# Mutations of a helical minibinder against a Fusobacterium H-type lectin domain

A glutamine stands out on one β-sheet face of the H-type lectin domain-containing protein from Fusobacterium, a polar side chain set among isoleucines, valines and phenylalanines. This face is the target of an 82-residue helical minibinder.

Target sequence: MENLFRVENKDVTSRVTNCKNAALKKIKIDRLCIMQFIITSEAAASINNKCTIYFDESFTDTPFVVLTDNNSGTNQVTSPSLDWAETTRITVSNFAGSFTLMAIGYI

Starting binder: SLTVSERKKAKKAFLNVLKKLAKKHKKKKAIEDVMKALEKMDDDDEGFEEFLAKIIAQMFKNFGFTMKEQNDFLDDLAKESQ

The predicted pose of the binder on its target:
């Protein structure tokens, strides 16, 4: 039986700026793509800076974005917010601790 | 693109995962409304995948799922496809 959903899990730390770790879970049905990123900040550099996530493949149009604050508890001065979303990348402001970002769109 | 048979399988997989989620979520009724909308979707509509993307995004945006709930949904969805 052929798998309808194609599943990929990989380390994408090299594709995310200003982070300690970034993991991608991807599920694809034909051209529909769901990307879930779990991203943690630099432990020693708790700065309200931007985090840019460069996708490993481009959406044809700007994806829908869902942002979840995972809150690790130590430097809870801000919540992450969506700054900008594009077909190739997403920028998140006020990045501290850990957050999850889901991008849903068409590739 | 997906065949009609593949679209039926995808729809069933999403419905099964949504049913599991609805059992334990505080917004059970709203999730069930999403399931009803998905059930009404025409399996031979070439816009099926785009409609599905919009429903999923709207659900996650509007229902405030935690990271654990998101992970459980994606893991369950992957299992249903195998």
């Amino acid at each position: 039986m052929e798998n309808l959903f194609r599943v990929e899990n990989k380390d994408v730390t090299s594709r995310v700026t200003n982070c300690k770790n970034a993991a991608l879970k991807k599920i694809k049905i034909d051209r529909l793509c769901i990307m879930q990123f779990i991203i943690t900040s630099e432990a020693a550099a708790s700065i309200n800076n931007k985090c840019t996530i460069y996708f490993d493949e481009s959406f044809t149009d700007t994806p829908f974005v869902v942002l979840t604050d995972n809150n690790s508890g130590t430097n809870q001065v801000t919540s992450p917010s969506l700054d900008w979303a594009e077909t190739t990348r997403i920028t998140v402001s006020n990045f501290a601790g850990s957050f999850t970002l889901m991008a849903i769109g068409y590739i | 693109s997906l065949t009609v048979s593949e679209r039926k399988k995808a729809k069933k997989a999403f419905l099964n995962v949504l049913k599991k989620l609805a059992k334990k979520h505080k917004k059970k009724k709203a999730i069930e409304d999403v399931m009803k909308a998905l059930e009404k979707m025409d399996d031979d509509d070439e816009g099926f995948e785009e409609f599905l993307a919009k429903i999923i995004a709207q659900m996650f945006k509007n229902f405030g799922f935690t990271m654990k709930e998101q992970n459980d949904f994606l893991d369950d969805l992957a299992k249903e496809s195998q």

All structures and outcomes here come from computational prediction, and none has been measured in the laboratory. In the starting model, binder helices 3 and 4 lie across the sheet and its glutamine, target Gln36, while helix 1 meets the target's N-terminal loop. Each mutant is built from and compared with the parent, the best design so far. Mutations always refer to the binder.

## Gln70Tyr

Gln70Tyr makes the binder less likely to bind, by the model. Binder Gln70, in helix 4, hydrogen-bonds to target Gln36 and Thr68 and rests against target Met102. The mutant has no reliably placed complex, so its contacts cannot be read. A rigid aromatic ring probably fits poorly where a slender amide serves neighbouring polar groups.

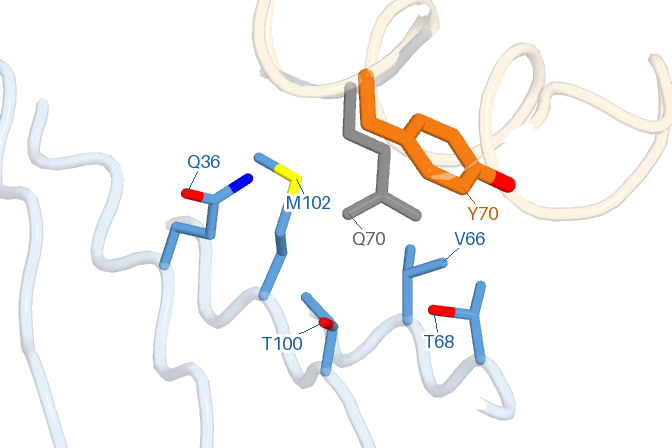
Gln70Tyr near target Gln36, Thr68 and Met102, with the old side chain gray, the new one orange and target residues blue. Here and below, any dashes link polar atoms that lie close in one sampled model; the description keeps to bonds found in a majority of the models.

## Met67Leu

Predicted binding is essentially unchanged by Met67Leu. The helix 4 methionine lies against target Ile38 and Asn70, whereas leucine meets target Thr100, and binder Gln70 loses its hydrogen bond to target Gln36. The new contact may offset these losses. The parent keeps methionine.

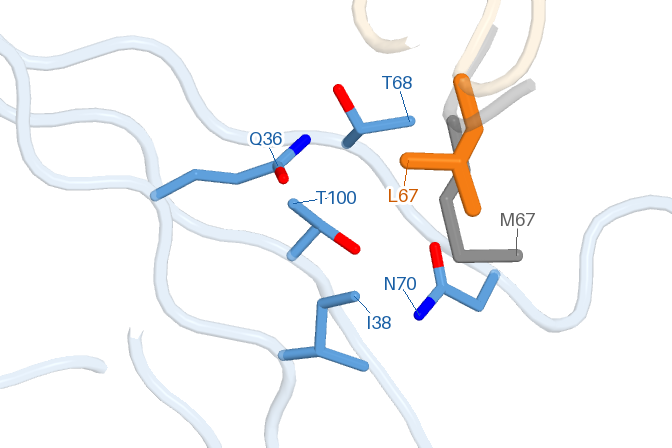
Met67Leu with target Gln36, Ile38, Asn70 and Thr100.

## Leu2Lys

With Leu2Lys, computed binding goes down. Leucine in the binder's N-terminal loop covers target Ile29 and Asp30. Lysine finds no lasting partner, despite the nearby aspartate, and binder Glu6 loses contact with target Leu4. A small hydrophobic anchor seems to have been removed, and the mutant is discarded.

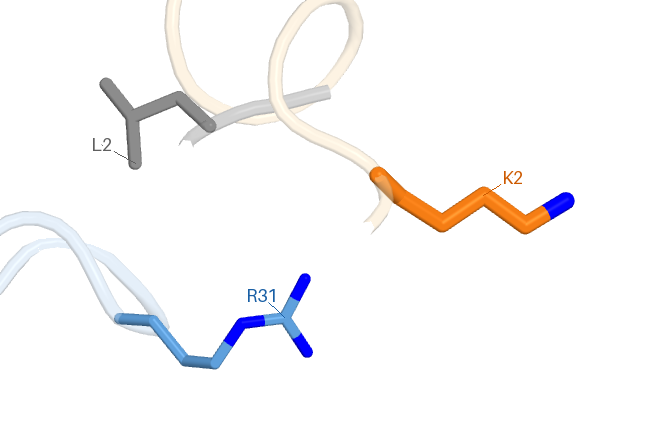
Leu2Lys near target Arg31, with the old binder superposed on the new pose.

## Leu2Thr + Leu77Met

Leu2Thr + Leu77Met gives weaker predicted binding. Threonine only grazes target Asp30 and Arg31, while position 77 in helix 4 trades target Phe5 for Ile34. Binder Phe14 also leaves target Ile29, and a new backbone hydrogen bond from binder Ser1 to target Arg31 does not make up the difference. Losing the Leu2 anchor would agree with the lysine result, but either mutation could be responsible. Neither is kept.

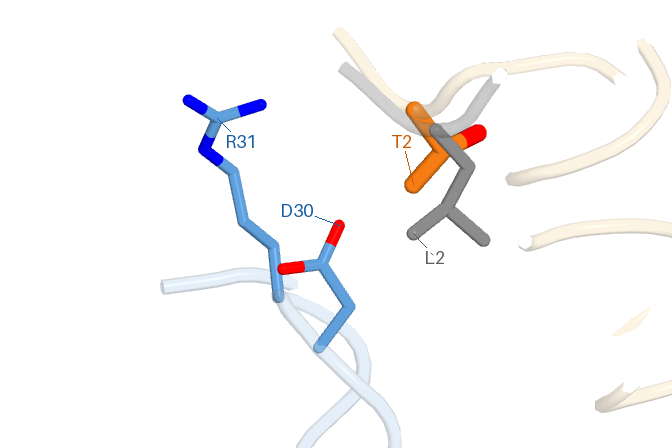
Leu2Thr near target Asp30 and Arg31, with the old binder superposed on the new pose.

## Glu49Leu + Ala53Leu

Glu49Leu + Ala53Leu improves predicted binding and becomes the parent. Both positions lie in helix 3. Binder Glu49 touches target Tyr106 but sits close to the like charge of target Asp30; its replacement is neutral and only skims target Ile29 and Leu32. At position 53, alanine scarcely reaches the sheet, whereas leucine settles against target Leu32, Ile34 and Ile104. Binder Ala78 also gains contact with target Val7. Relieved repulsion and fuller hydrophobic packing are both plausible causes, and the pair does not separate them.

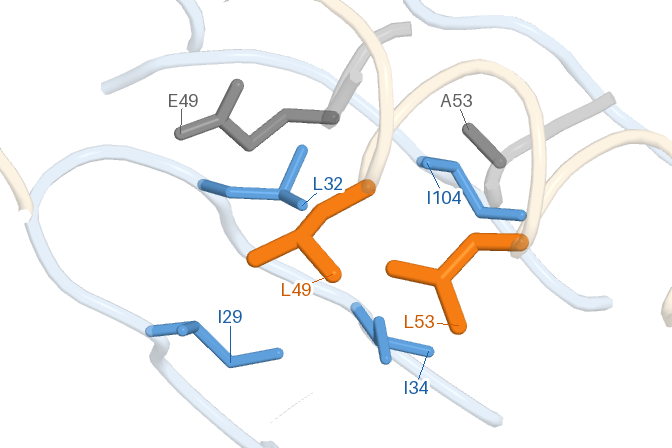
Glu49Leu + Ala53Leu with target Ile29, Leu32, Ile34 and Ile104, the old binder superposed on the new pose.

## Glu50Ala

Glu50Ala leaves computed binding about where it is. The helix 3 glutamate leans on target Leu32 and Tyr106, while the alanine mutant hydrogen-bonds to Tyr106 through its backbone. Binder Ile56 and Leu74 gain target Ile34 as binder Leu53 loses target Ile104. The glutamate side chain appears dispensable, though it stays in the parent.

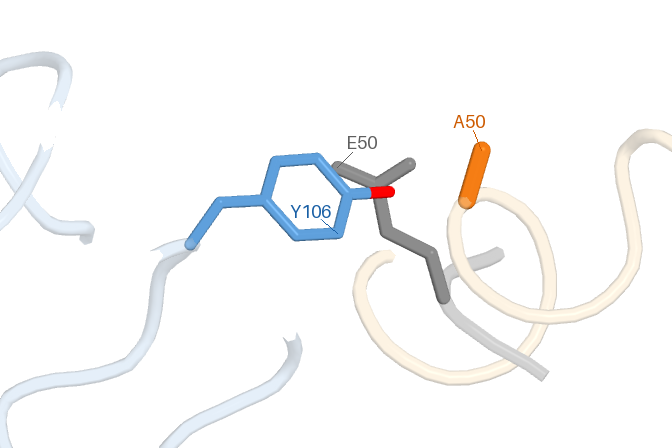
Glu50Ala beside target Tyr106, with the old binder superposed on the new pose.

## Asn71Ser

Predicted binding is stronger with Asn71Ser, which is carried forward. In the current parent, this helix 4 asparagine hydrogen-bonds to target Lys25. Serine makes only slight contact with target Lys25 and Gln36, and far away binder Ser1 gains a backbone hydrogen bond to target Asp30. The local contacts do not explain the gain, although a smaller residue may let the helix sit more comfortably.

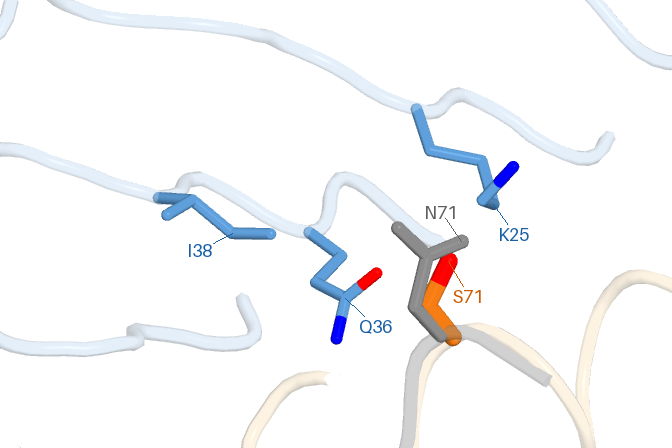
Asn71Ser with target Lys25, Gln36 and Ile38.

## Lys54Pro + Ser71Pro

Lys54Pro + Ser71Pro sharply reduces predicted binding. Position 54 in helix 3 loses its contact with target Phe64, although binder Pro71 in helix 4 does press against target Lys25 and Gln36. Binder Leu53 shifts from target Ile34 toward Gly105 and Tyr106. Proline lacks the amide hydrogen needed for helical hydrogen bonding, so strain in the main binding helices is a likely cause. The share of each proline is unknown, and both are dropped.

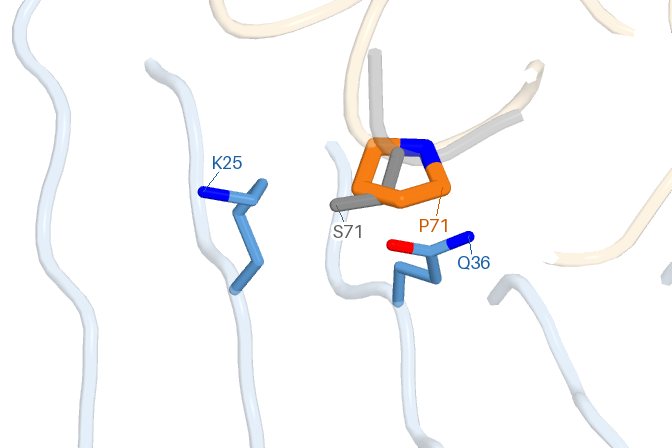
Ser71Pro with target Lys25 and Gln36.

## Leu49Phe

Leu49Phe makes no appreciable difference to predicted binding. Leucine brushes target Ile29 and Leu32, and phenylalanine brushes only Leu32. At this edge of the interface, extra hydrophobic bulk seems to have little to fill. Leucine remains.

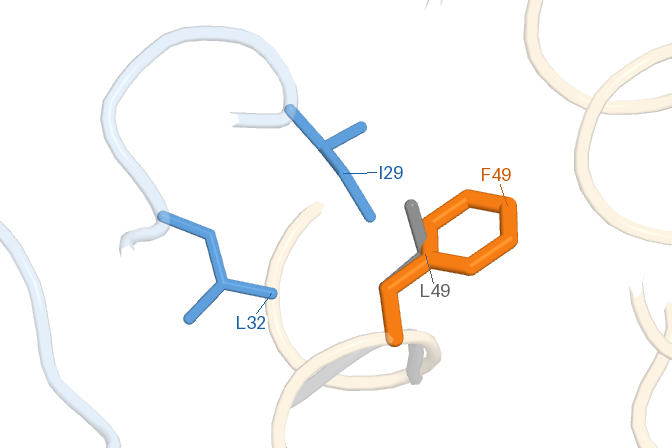
Leu49Phe near target Ile29 and Leu32.

## Ala57Val

Computed binding goes up with Ala57Val, giving a new parent. The helix 3 alanine touches target Val66, whereas valine engages target Phe64 and Ile104. Its neighbours adjust: binder Leu53 exchanges target Ile34 for Phe64, and binder Glu50 swaps its packing contacts for a backbone hydrogen bond to target Tyr106. The added methyl groups probably fill space over the hydrophobic strands, outweighing valine's modest helix propensity.

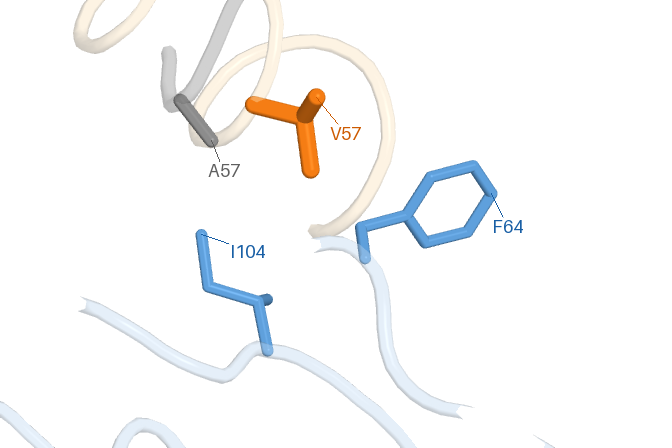
Ala57Val with target Phe64 and Ile104, the old binder superposed on the new pose.

## Ile56Phe

By the model, the Ile56Phe mutant is about as likely to bind as its parent. The helix 3 isoleucine contacts target Ile34, and the ring extends this to target Phe5, Leu32 and Ile104. Binder Leu52 also reaches target Ile29. Why the broader contact brings no benefit is unclear, and isoleucine is retained.

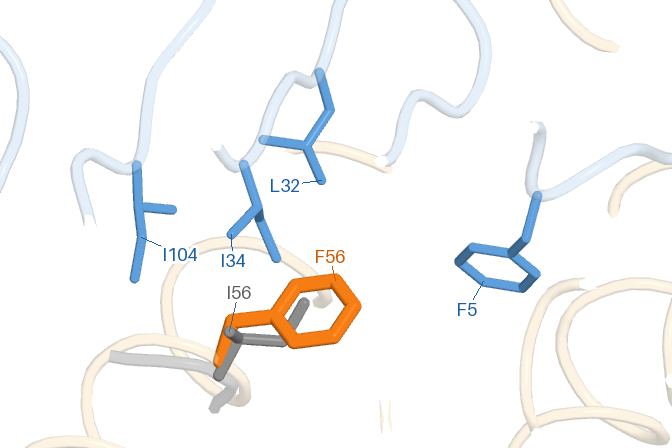
Ile56Phe among target Phe5, Leu32, Ile34 and Ile104.

## Ala78Leu

Predicted binding is much weaker with Ala78Leu. Both side chains touch target Val7 from helix 4, but in the mutant binder Ser81 loses its hydrogen bond to the backbone of target Phe5. New contacts elsewhere, including binder Phe14 with target Phe5, do not compensate. Alanine probably fills the available room already, so that leucine pushes the helix end away. The parent keeps Ala78.

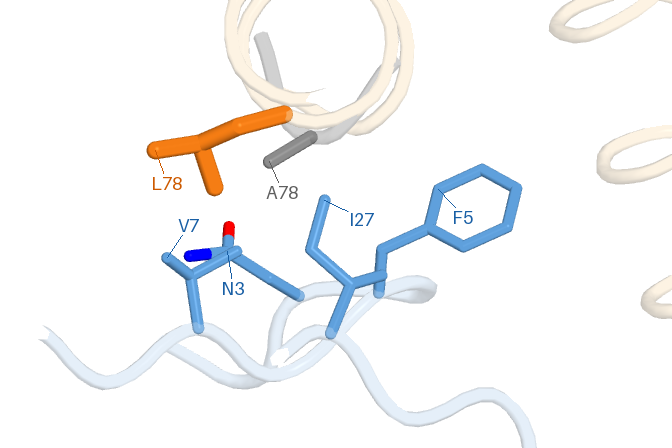
Ala78Leu with target Asn3, Phe5, Val7 and Ile27.

## Gln70Arg

Gln70Arg lowers computed binding and is set aside. Arginine keeps the hydrogen bond to target Thr68 but loses glutamine's bond to target Gln36 and its contact with target Met102. Nearby, binder Met67 loses its backbone hydrogen bond to target Gln36 and its contact with target Asn70. Together with the tyrosine result, this suggests a site suited to a compact, neutral amide that can both donate and accept hydrogen bonds.

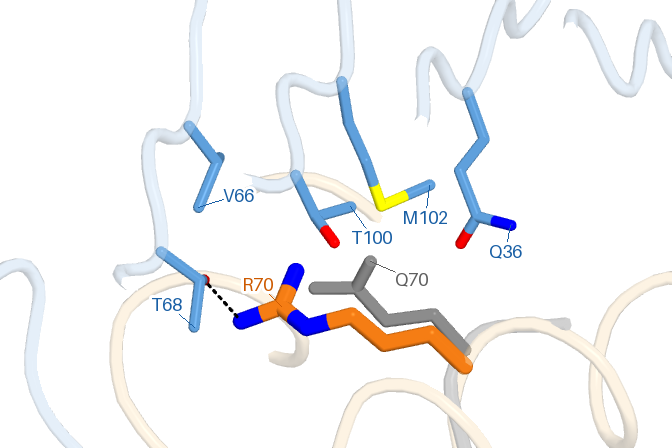
Gln70Arg with target Gln36, Thr68 and Met102.

## Ala37Lys

Predicted binding holds level with Ala37Lys. Neither side chain at this helix 2 position makes sustained contact with the target, so the added charge presumably faces solvent. The mutation is not adopted.

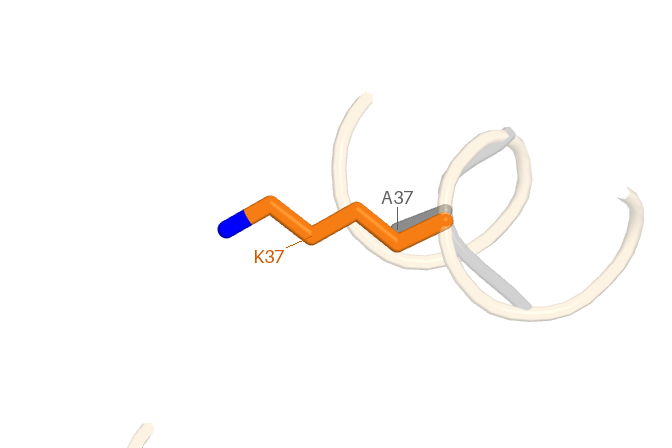
Ala37Lys, with no target residue near enough to draw.

## Phe60Leu

Phe60Leu has little effect on computed binding. Leucine preserves this helix 3 position's contacts with target Val66 and Met102 and adds target Ile104, while binder Val57 loses Ile104. The packing is redistributed, which suggests that hydrophobic character matters more here than aromaticity. Phenylalanine stays.

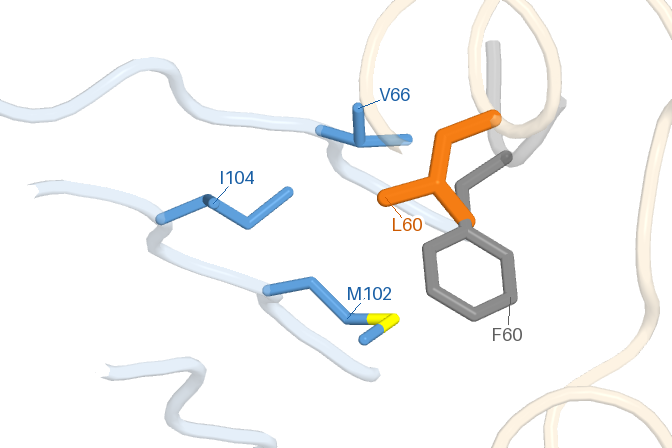
Phe60Leu with target Val66, Met102 and Ile104.

## Asp45Asn

With Asp45Asn, predicted binding is again unchanged. This binder loop position has no regular target partner as either aspartate or asparagine, so its charge probably matters little to the interface. The parent is left as it is.

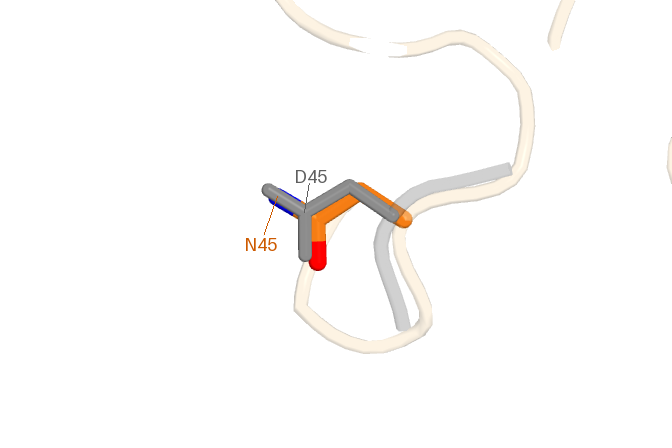
Asp45Asn, with no target residue near enough to draw.

## The resulting design

The best design carries Glu49Leu + Ala53Leu + Ala57Val + Asn71Ser. Its predicted binding is far stronger than that of the starting binder, and its interface is modelled with confidence.

Final binder: SLTVSERKKAKKAFLNVLKKLAKKHKKKKAIEDVMKALEKMDDDDEGFLEFLLKIIVQMFKNFGFTMKEQSDFLDDLAKESQ

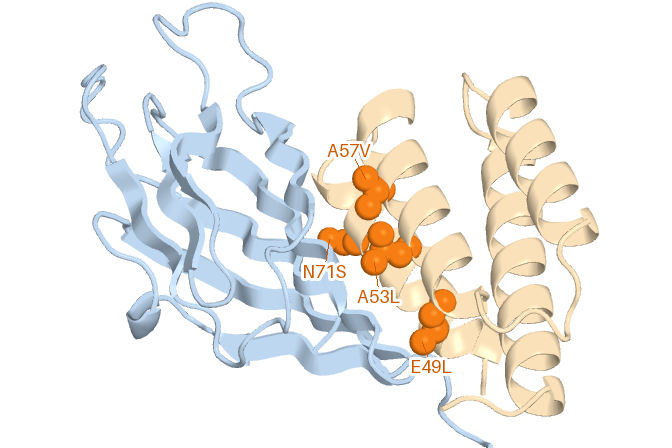
The final complex, with the target pale blue, the binder pale orange and side chains that differ from the start as orange spheres.

## What this target wants from a binder

The predictions favor a hydrophobic helix 3 over target Leu32, Ile34, Phe64, Val66, Met102 and Ile104. Leucine at binder position 53 and valine at 57 suit this patch, although Leu53 is only tested together with Leu49, a neutral residue beside target Asp30. Positions 56 and 60 accept either aliphatic or aromatic side chains. At the edge, the models favor keeping binder Leu2 against target Ile29.

On helix 4, they favor glutamine at position 70, bonded to target Gln36 and Thr68, and serine at 71, which also bonds to Gln36 in the final model. Binder Leu74 and Leu77 cover target Ile27 and Phe5 respectively, and binder Asp75 forms a salt bridge with target Lys25, though none of these is tested alone. Position 78 is best kept small, opposite target Val7.

The predictions argue against larger residues at 70 and 78, polar replacements for Leu2 and prolines within the binding helices. Added bulk at 49 or 56 and charge changes away from the interface bring no computed benefit.